# Designing a nanobody against a NifU N-terminal domain protein

The target is the NIF system FeS cluster assembly NifU N-terminal domain-containing protein from an Acidobacteriota bacterium.

Target sequence: MNQYSETFLDHYRRPRNLGDLVDSDAVAIVHNEICGDVLRVAIAVEPDTEAERRRIIAIRFKAYGCAATIAVASVISEMVVGTRVADIDRIDDDDVVAALDGLPAGRIHAVVLGRAALREAIAQLS

Starting nanobody, numbered sequentially along the chain: EVQLVESGGGLVQAGGSLRLSCVASGITIANHWMAWYRQPPGNERDWVATIGDGTIKYADSVKGRFTVSRDNAKNTLYLQMNSLEPEDTATYYCWDEKNKIWGQGTLVTVSS

In silico complex, binder last:
């Protein structure tokens, strides 16, 4: 039975940080080529801070896909603010699933997509 | 003219409280990503807190003691600082991500 937690449903129904980030420091668009889900993530980092120490200070996303893609992007967007770019990989799949109070195994593709979008955006930072 | 102006700093004894204000003019700050930073004397600027549209995050050193909030009607960002310690002594700055602007800063001095 693939039932979603109340936390998941909250993030799906009221996604945090949805939209555009004007004059962002990096933007990535990633696709799940099998299911057609698309996720666009825009980030900004701390101004005037060394690359090794700078934090993600702002984020916005747009998602085109299933409820899981929206909910996952929403929760990732909250988890990463305040995190140093250098430390972003400490947030793993299990952390995202736990932040949603569970996620059906058939929906893990949404976590993979969300983390991929974030990594791609970070890779574009100068 | 776009400006951020901080106020509310001053001298306070350890254990005390202050509320800082950051008033924006020339822009509307609703739903902006904004942050509070502080620069202790002779030290690098430190991140304190960030607020977005529904997301609020704090540095570990201030969690449970500081609260950030925003009043859209007054176009003002606040930092409520409780249980102040001498290590909180710094010039406090607000920052607006969308416009990439800093305020001028307000000095907080916490005496033992």
């Amino acid at each position: 039975m693939n039932q979603y937690s109340e936390t998941f449903l909250d993030h799906y129904r009221r996604p945090r940080n949805l939209g555009d980030l004007v004059d962002s420091d990096a933007v990535a668009i990633v696709h799940n080529e099998i299911c057609g889900d698309v996720l666009r993530v825009a980030i900004a980092v701390e101004p005037d801070t060394e690359a090794e120490r700078r934090r993600i200070i702002a984020i916005r996303f747009k998602a085109y896909g299933c409820a899981a893609t929206i909910a996952v992007a929403s929760v990732i967007s909250e988890m990463v603010v305040g995190t140093r770019v250098a430390d972003i990989d400490r947030i793993d799949d299990d952390d995202v699933v736990a932040a949603l109070d569970g996620l059906p195994a058939g929906r893990i593709h949404a976590v993979v997509l969300g983390r991929a979008a974030l990594r791609e955006a970070i890779a574009q930072l100068s | 003219e776009v400006q951020l102006v901080e106020s509310g700093g001053g001298l306070v004894q350890a254990g005390g409280s202050l509320r800082l204000s950051c008033v924006a003019s020339g822009i509307t700050i609703a739903n902006h990503w904004m942050a509070w930073y502080r620069q202790p004397p002779g030290n690098e600027r430190d991140w304190v807190a960030t607020i977005g549209d529904g997301t609020i995050k704090y540095a570990d050193s201030v969690k449970g003691r500081f609260t950030v909030s925003r009043d859209n009607a007054k176009n003002t960002l606040y930092l409520q600082m409780n249980s102040l310690e001498p290590e909180d002594t710094a010039t406090y700055y607000c920052w607006d991500e969308k416009n990439k602007i800093w305020g001028q800063g307000t000095l907080v001095t916490v005496s033992s």

Nothing here is measured experimentally: all structures and binding effects are computational predictions.

## CDR1 and CDR2

Problem: In CDR1, the binder's N31 hydrogen-bonds through its backbone to target R60. What does the swap N31G do?

Solution: Predicted binding is about the same. Glycine keeps the bond, which needs no side chain. The starting design remains the template, the best design so far.

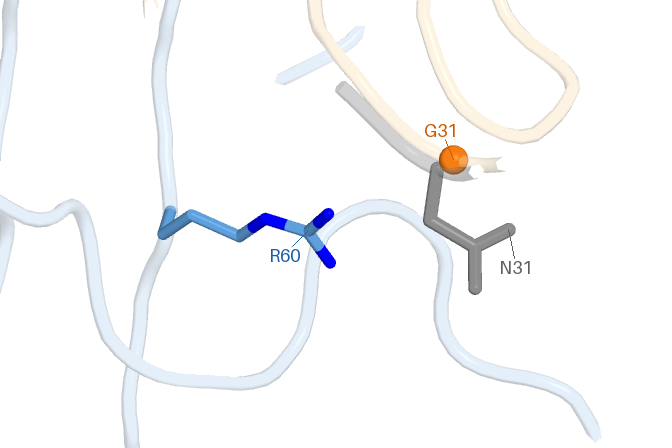
N31G beside target R60, with the old side chain gray, the new residue orange and the target blue. Dashes in these pictures mark polar contacts in a single prediction; the text follows the consensus of the predictions, so the two can differ.

Problem: How does T55N fare in CDR2, where threonine hydrogen-bonds to target N17 and packs against E78?

Solution: It comes out behind in the prediction. Asparagine only grazes the target, and binder N31 and W33 lose their hydrogen bonds. Threonine's compact, branched shape probably fits better.

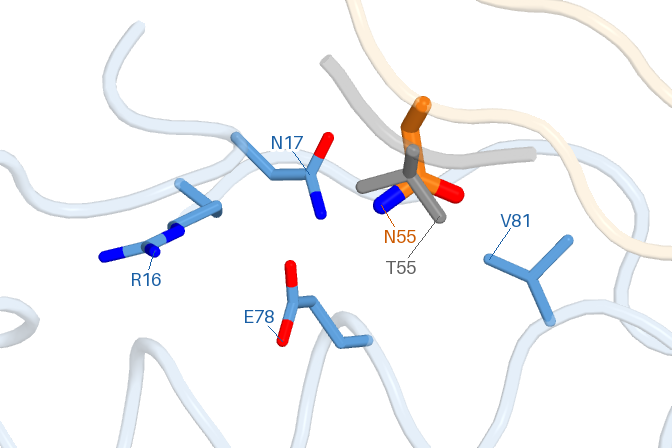
T55N near target R16, N17, E78 and V81.

Problem: Binder W33, in CDR1, rests on target N17, A58, I59 and V81 and hydrogen-bonds to the I59 backbone. What about W33Q?

Solution: The swap is predicted to be severely damaging. No reliable binding arrangement emerges, suggesting that the broad ring anchors the interface.

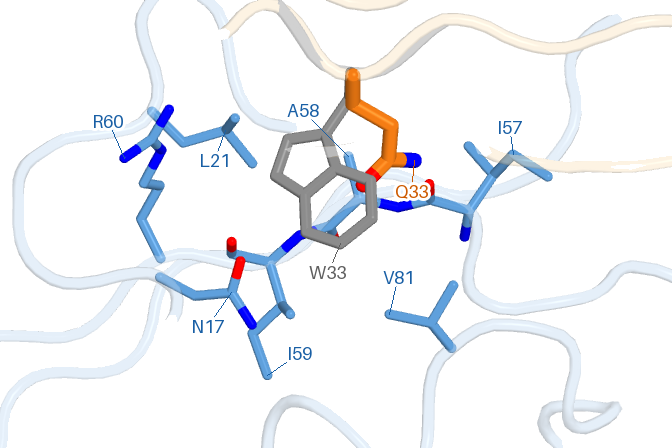
W33Q laid onto the template's pose, near target N17, A58, I59 and V81.

Problem: CDR2's G54 only brushes target E78. What happens with G54D?

Solution: The variant is a better predicted binder and becomes the template. Aspartate packs against target R16, whose positive charge likely suits it, and binder T55 gains contact with target V81.

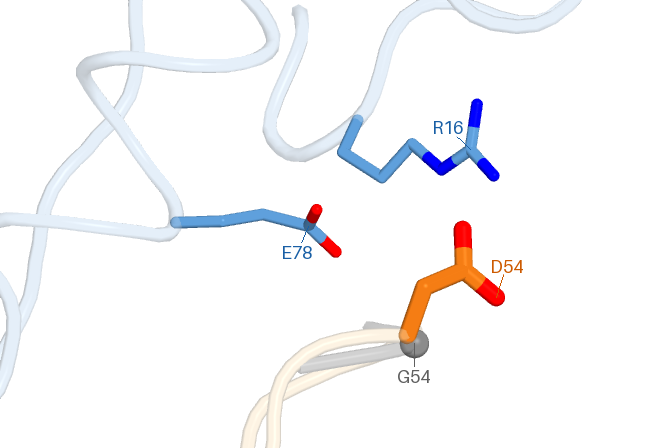
G54D with target R16 and E78.

## CDR3 and the CDR1–CDR2 surface

Problem: CDR3's W95 lies against target P47 and I57. How does W95Y compare?

Solution: It is predicted to be tolerated, without displacing the template. Tyrosine keeps both contacts, so a smaller aromatic ring apparently suffices.

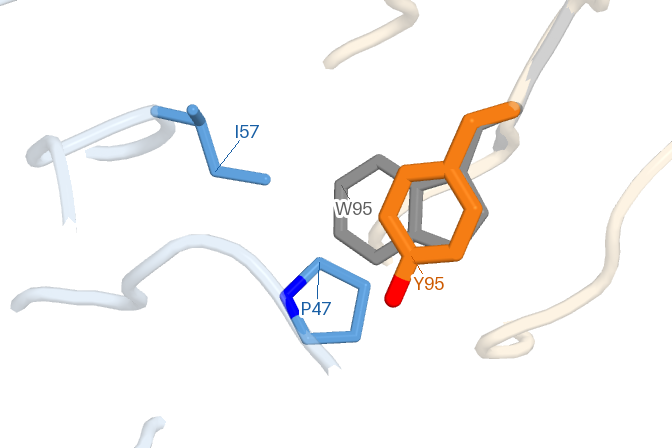
W95Y against target P47 and I57.

Problem: CDR2's K57 packs on target V81 and hydrogen-bonds to the E78 backbone. What follows from K57M?

Solution: Predicted binding diminishes sharply, and the model finds no convincing pose. Methionine has similar length but lacks the charged, hydrogen-bonding tip, which may be what this helical patch needs.

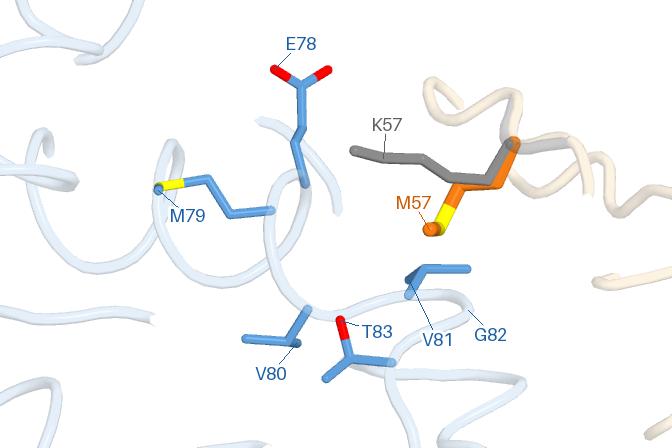
K57M laid onto the template's pose, near target E78, M79 and V81.

Problem: What does W33D do in place of the ring covering target N17, A58, I59 and V81?

Solution: It is expected to hurt. Of those contacts only A58 remains. Aspartate forms a salt bridge with target R60, but binder D53 loses its own, so the charge probably cannot repay the lost packing.

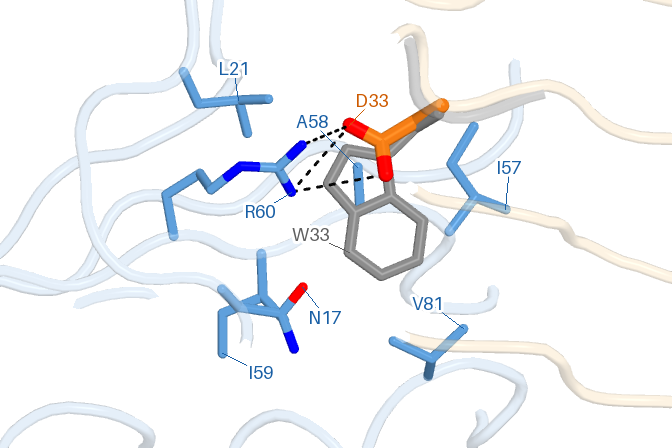
W33D near target N17, A58, I59, R60 and V81.

Problem: Binder D54 leans on target R16. How does D54Y perform?

Solution: This variant is a poorer predicted binder. Tyrosine scarcely reaches target R16 or E78, suggesting that bulk cannot replace a short acidic group.

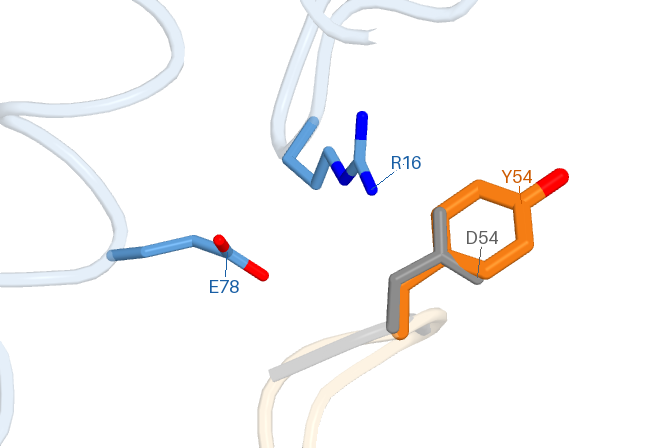
D54Y with target R16 and E78.

Problem: What is the effect of W33N on the position that spans target N17, A58, I59 and V81?

Solution: The variant falls far behind in the prediction. Asparagine touches only A58, and binder D53 loses its salt bridge to target R60. Small polar groups seem unable to cover this largely nonpolar patch.

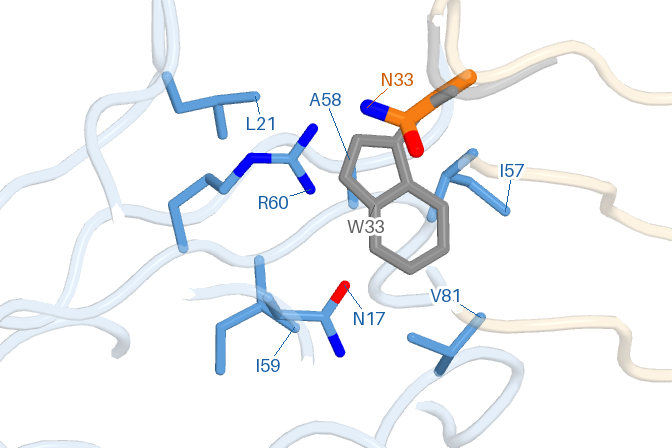
W33N near target N17, A58, I59, R60 and V81.

Problem: CDR3's K98 has no consistent contact with the target. What does K98R change?

Solution: It is predicted to boost binding and joins the template. Arginine packs on target V22 and forms a salt bridge with D23, probably helped by its longer reach and broad charged tip.

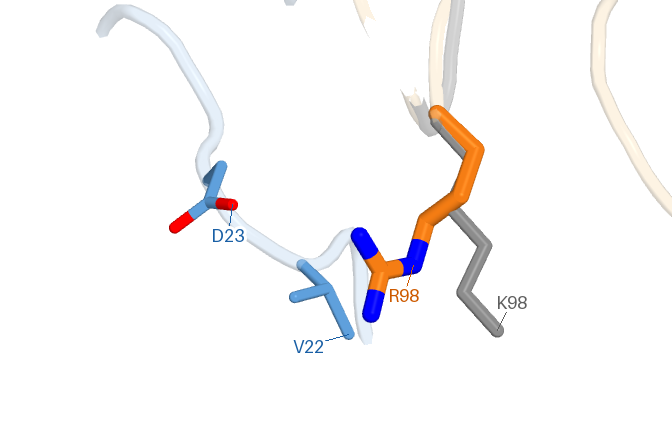
K98R with target V22 and D23.

## CDR2 at the target's N17 and E78

Problem: Binder T55 hydrogen-bonds to target N17 and now touches both E78 and V81. How does T55R fare?

Solution: It is expected to hurt badly. Arginine pairs with target E78 but presses against the like-charged R16, and binder N31 and W33 lose their hydrogen bonds. Bulk and repulsion probably outweigh the new salt bridge.

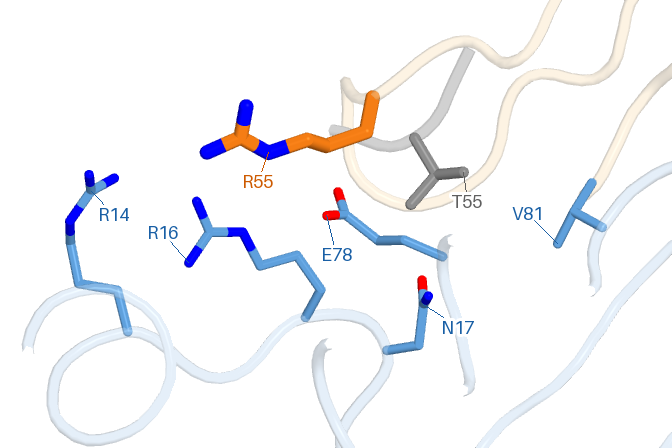
T55R among target R16, N17, E78 and V81.

Problem: And K57W, replacing the lysine that meets target V81 and the E78 backbone?

Solution: The result is a much poorer predicted binder. Tryptophan keeps both contacts, yet binder N31 and W33 lose their hydrogen bonds, and W33 leaves target V81. The ring may crowd its neighbours.

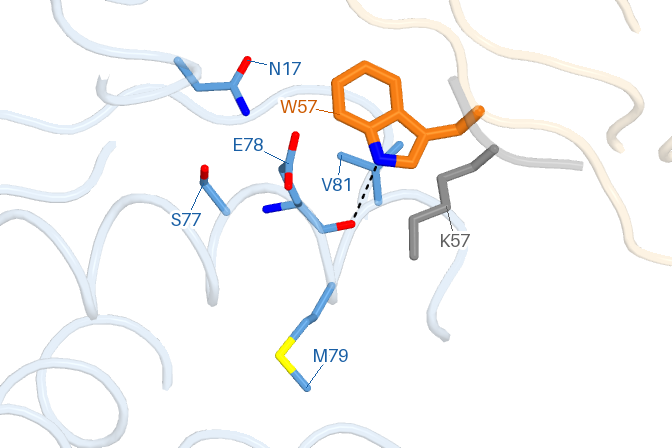
K57W near target N17, E78, M79 and V81.

## Across the three loops

Problem: Binder N31 bonds to target R60 through its backbone, while CDR3's E97 packs on target A44 and A58. What does N31G/E97Q do?

Solution: The pair comes out ahead in the prediction and enters the template. G31 keeps its bond. Q97 adds packing on target L21 and hydrogen bonds to the V22 and D23 backbone. Binder D54 gains a bond to target N17's backbone, and binder K100 a salt bridge with target D25.

Since N31G alone made no difference earlier, E97Q is the likelier cause. Its amide can donate hydrogen bonds and brings no negative charge to this acidic region.

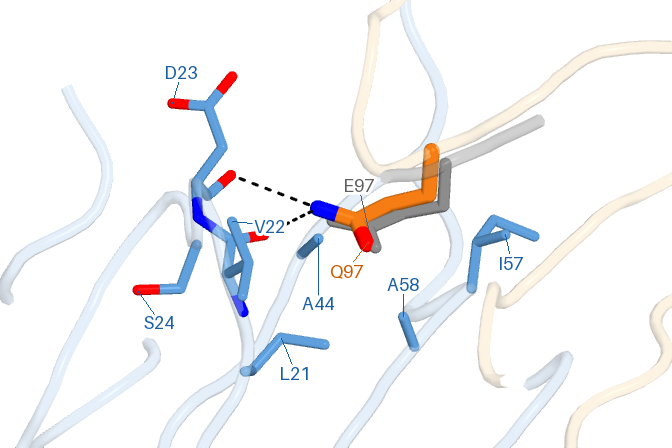
E97Q near target L21, V22, D23, A44 and A58.

Problem: Binder W33 covers target N17, A58, I59 and V81, and R98 now simply packs on target V22. What about W33Q/R98V?

Solution: Together they are predicted to be very damaging. Q33 retains only A58, and V98 hardly meets the target. W33Q's earlier result could explain the drop, leaving valine's share unknown.

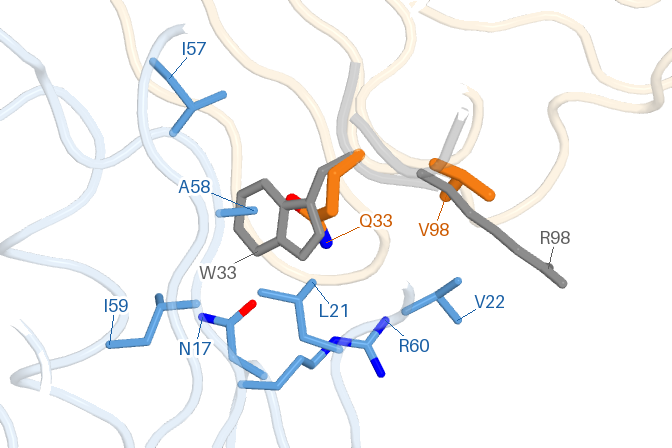
W33Q/R98V near target N17, V22, A58 and I59.

Problem: Binder T55 and K57 both touch target V81 and hydrogen-bond to N17 and the E78 backbone, respectively. How does T55L/K57Y compare?

Solution: Predicted binding diminishes greatly. The pose shifts: L55 meets target N17 and R60, while Y57 takes over W33's bond to the target I59 backbone. The larger pair seems to displace the anchor, though neither swap can be blamed individually.

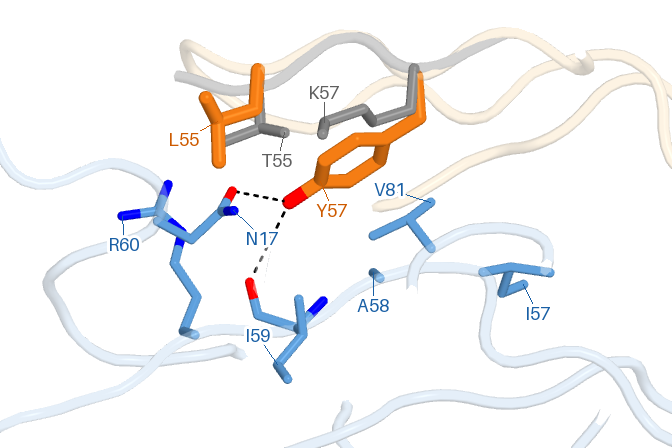
T55L/K57Y, with the old binder laid onto the new pose, near target N17, I59, R60 and V81.

## CDR2 and CDR3 at the target's I57 and R60

Problem: CDR2's T50 sits against target I57 and V81. What comes of T50Y?

Solution: The swap comes out behind in the prediction. Tyrosine adds target G82 and a hydrogen bond to E46, but binder W33, W47 and D54 each lose a packing contact, probably through crowding.

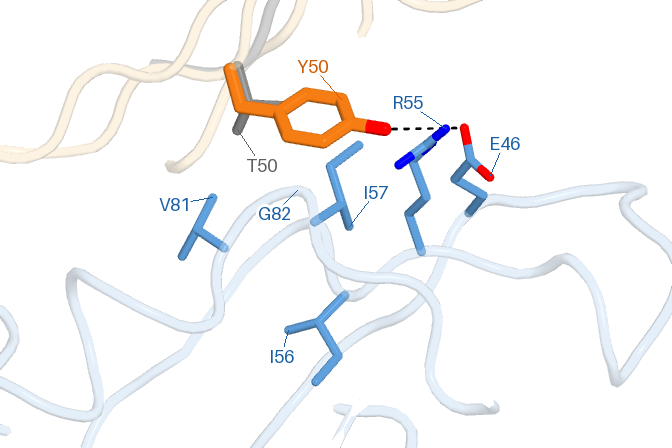
T50Y among target E46, I57, V81 and G82.

Problem: CDR2's D53 forms a salt bridge with target R60. What does D53Y do?

Solution: It is expected to hurt. Tyrosine merely packs on R60, and binder G31 and W33 lose their hydrogen bonds. The charge pair may help hold CDR1 in position.

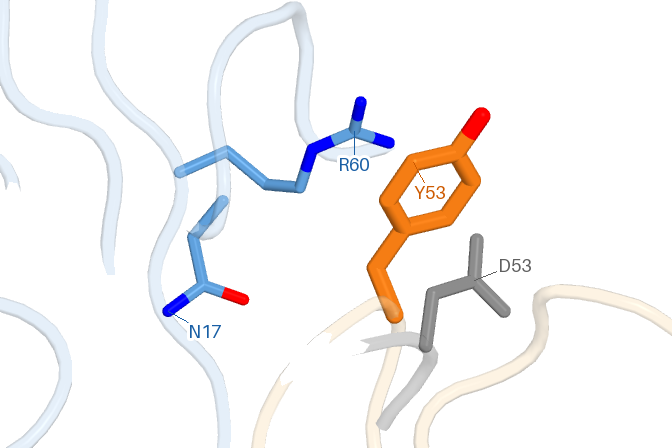
D53Y with target N17 and R60.

Problem: Binder D54 touches target R16 and bonds to the N17 backbone, while R98 rests on target V22. How does D54N/R98L fare?

Solution: This is a far poorer predicted binder. L98 still packs on V22, but N54 has only glancing contact. Losing either charge could matter, and this variant cannot separate them.

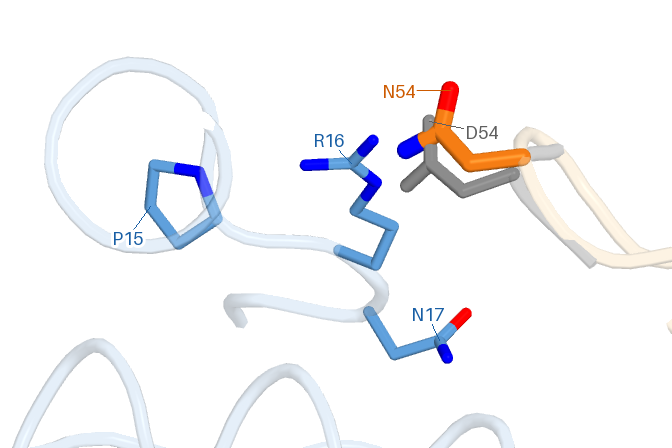
D54N near target P15, R16 and N17.

Problem: Binder W95 still contacts target P47 and I57. What does W95Y do on the present template?

Solution: Predicted binding is again essentially unchanged, and the template stays. Tyrosine preserves both contacts, although binder W47 loses its packing on target I57.

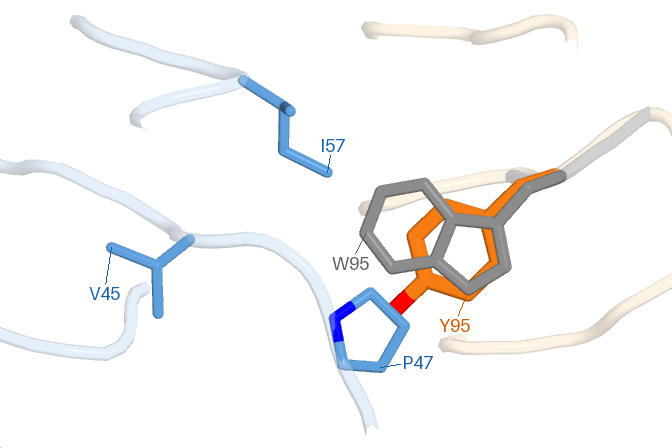
W95Y near target V45, P47 and I57.

## What this target wants

The best design carries N31G/G54D/E97Q/K98R. It comes out far ahead of the start in the prediction, with a confidently modelled interface.

Final sequence: EVQLVESGGGLVQAGGSLRLSCVASGITIAGHWMAWYRQPPGNERDWVATIGDDTIKYADSVKGRFTVSRDNAKNTLYLQMNSLEPEDTATYYCWDQRNKIWGQGTLVTVSS

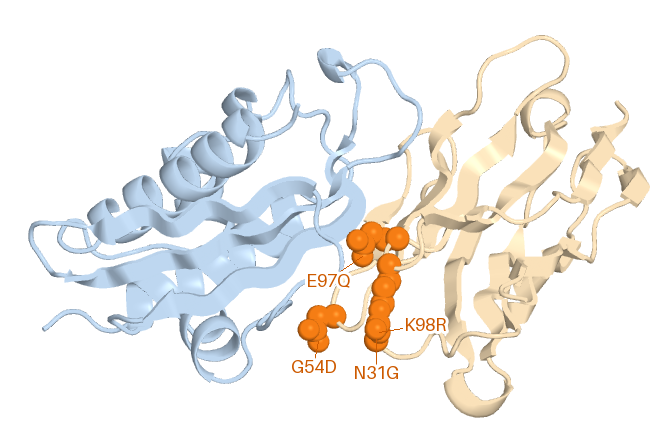
The final complex, with the target pale blue, the binder pale orange and changed side chains as orange spheres.

The predictions favor tryptophan at binder position 33, covering target A58, I59 and V81, with compact threonines at 50 and 55 and lysine at 57 reaching the target's E78 backbone. Binder position 95 accepts tryptophan or tyrosine, and 31 accepts asparagine or glycine. Framework residues Y37, R45, W47 and W102 also contact the target, mainly around E46, P47 and I57, but are untested.

Around this core, the predictions favor matched polarity: aspartates at binder positions 53 and 54 facing target R60 and R16, and glutamine at 97 and arginine at 98 facing the target's V22–D23 loop.

They disfavor small polar replacements for W33, added bulk in CDR2, and positive charge at binder position 55 beside target R16. Here, new contacts are not predicted to pay off when they cost W33 its grip on target I59.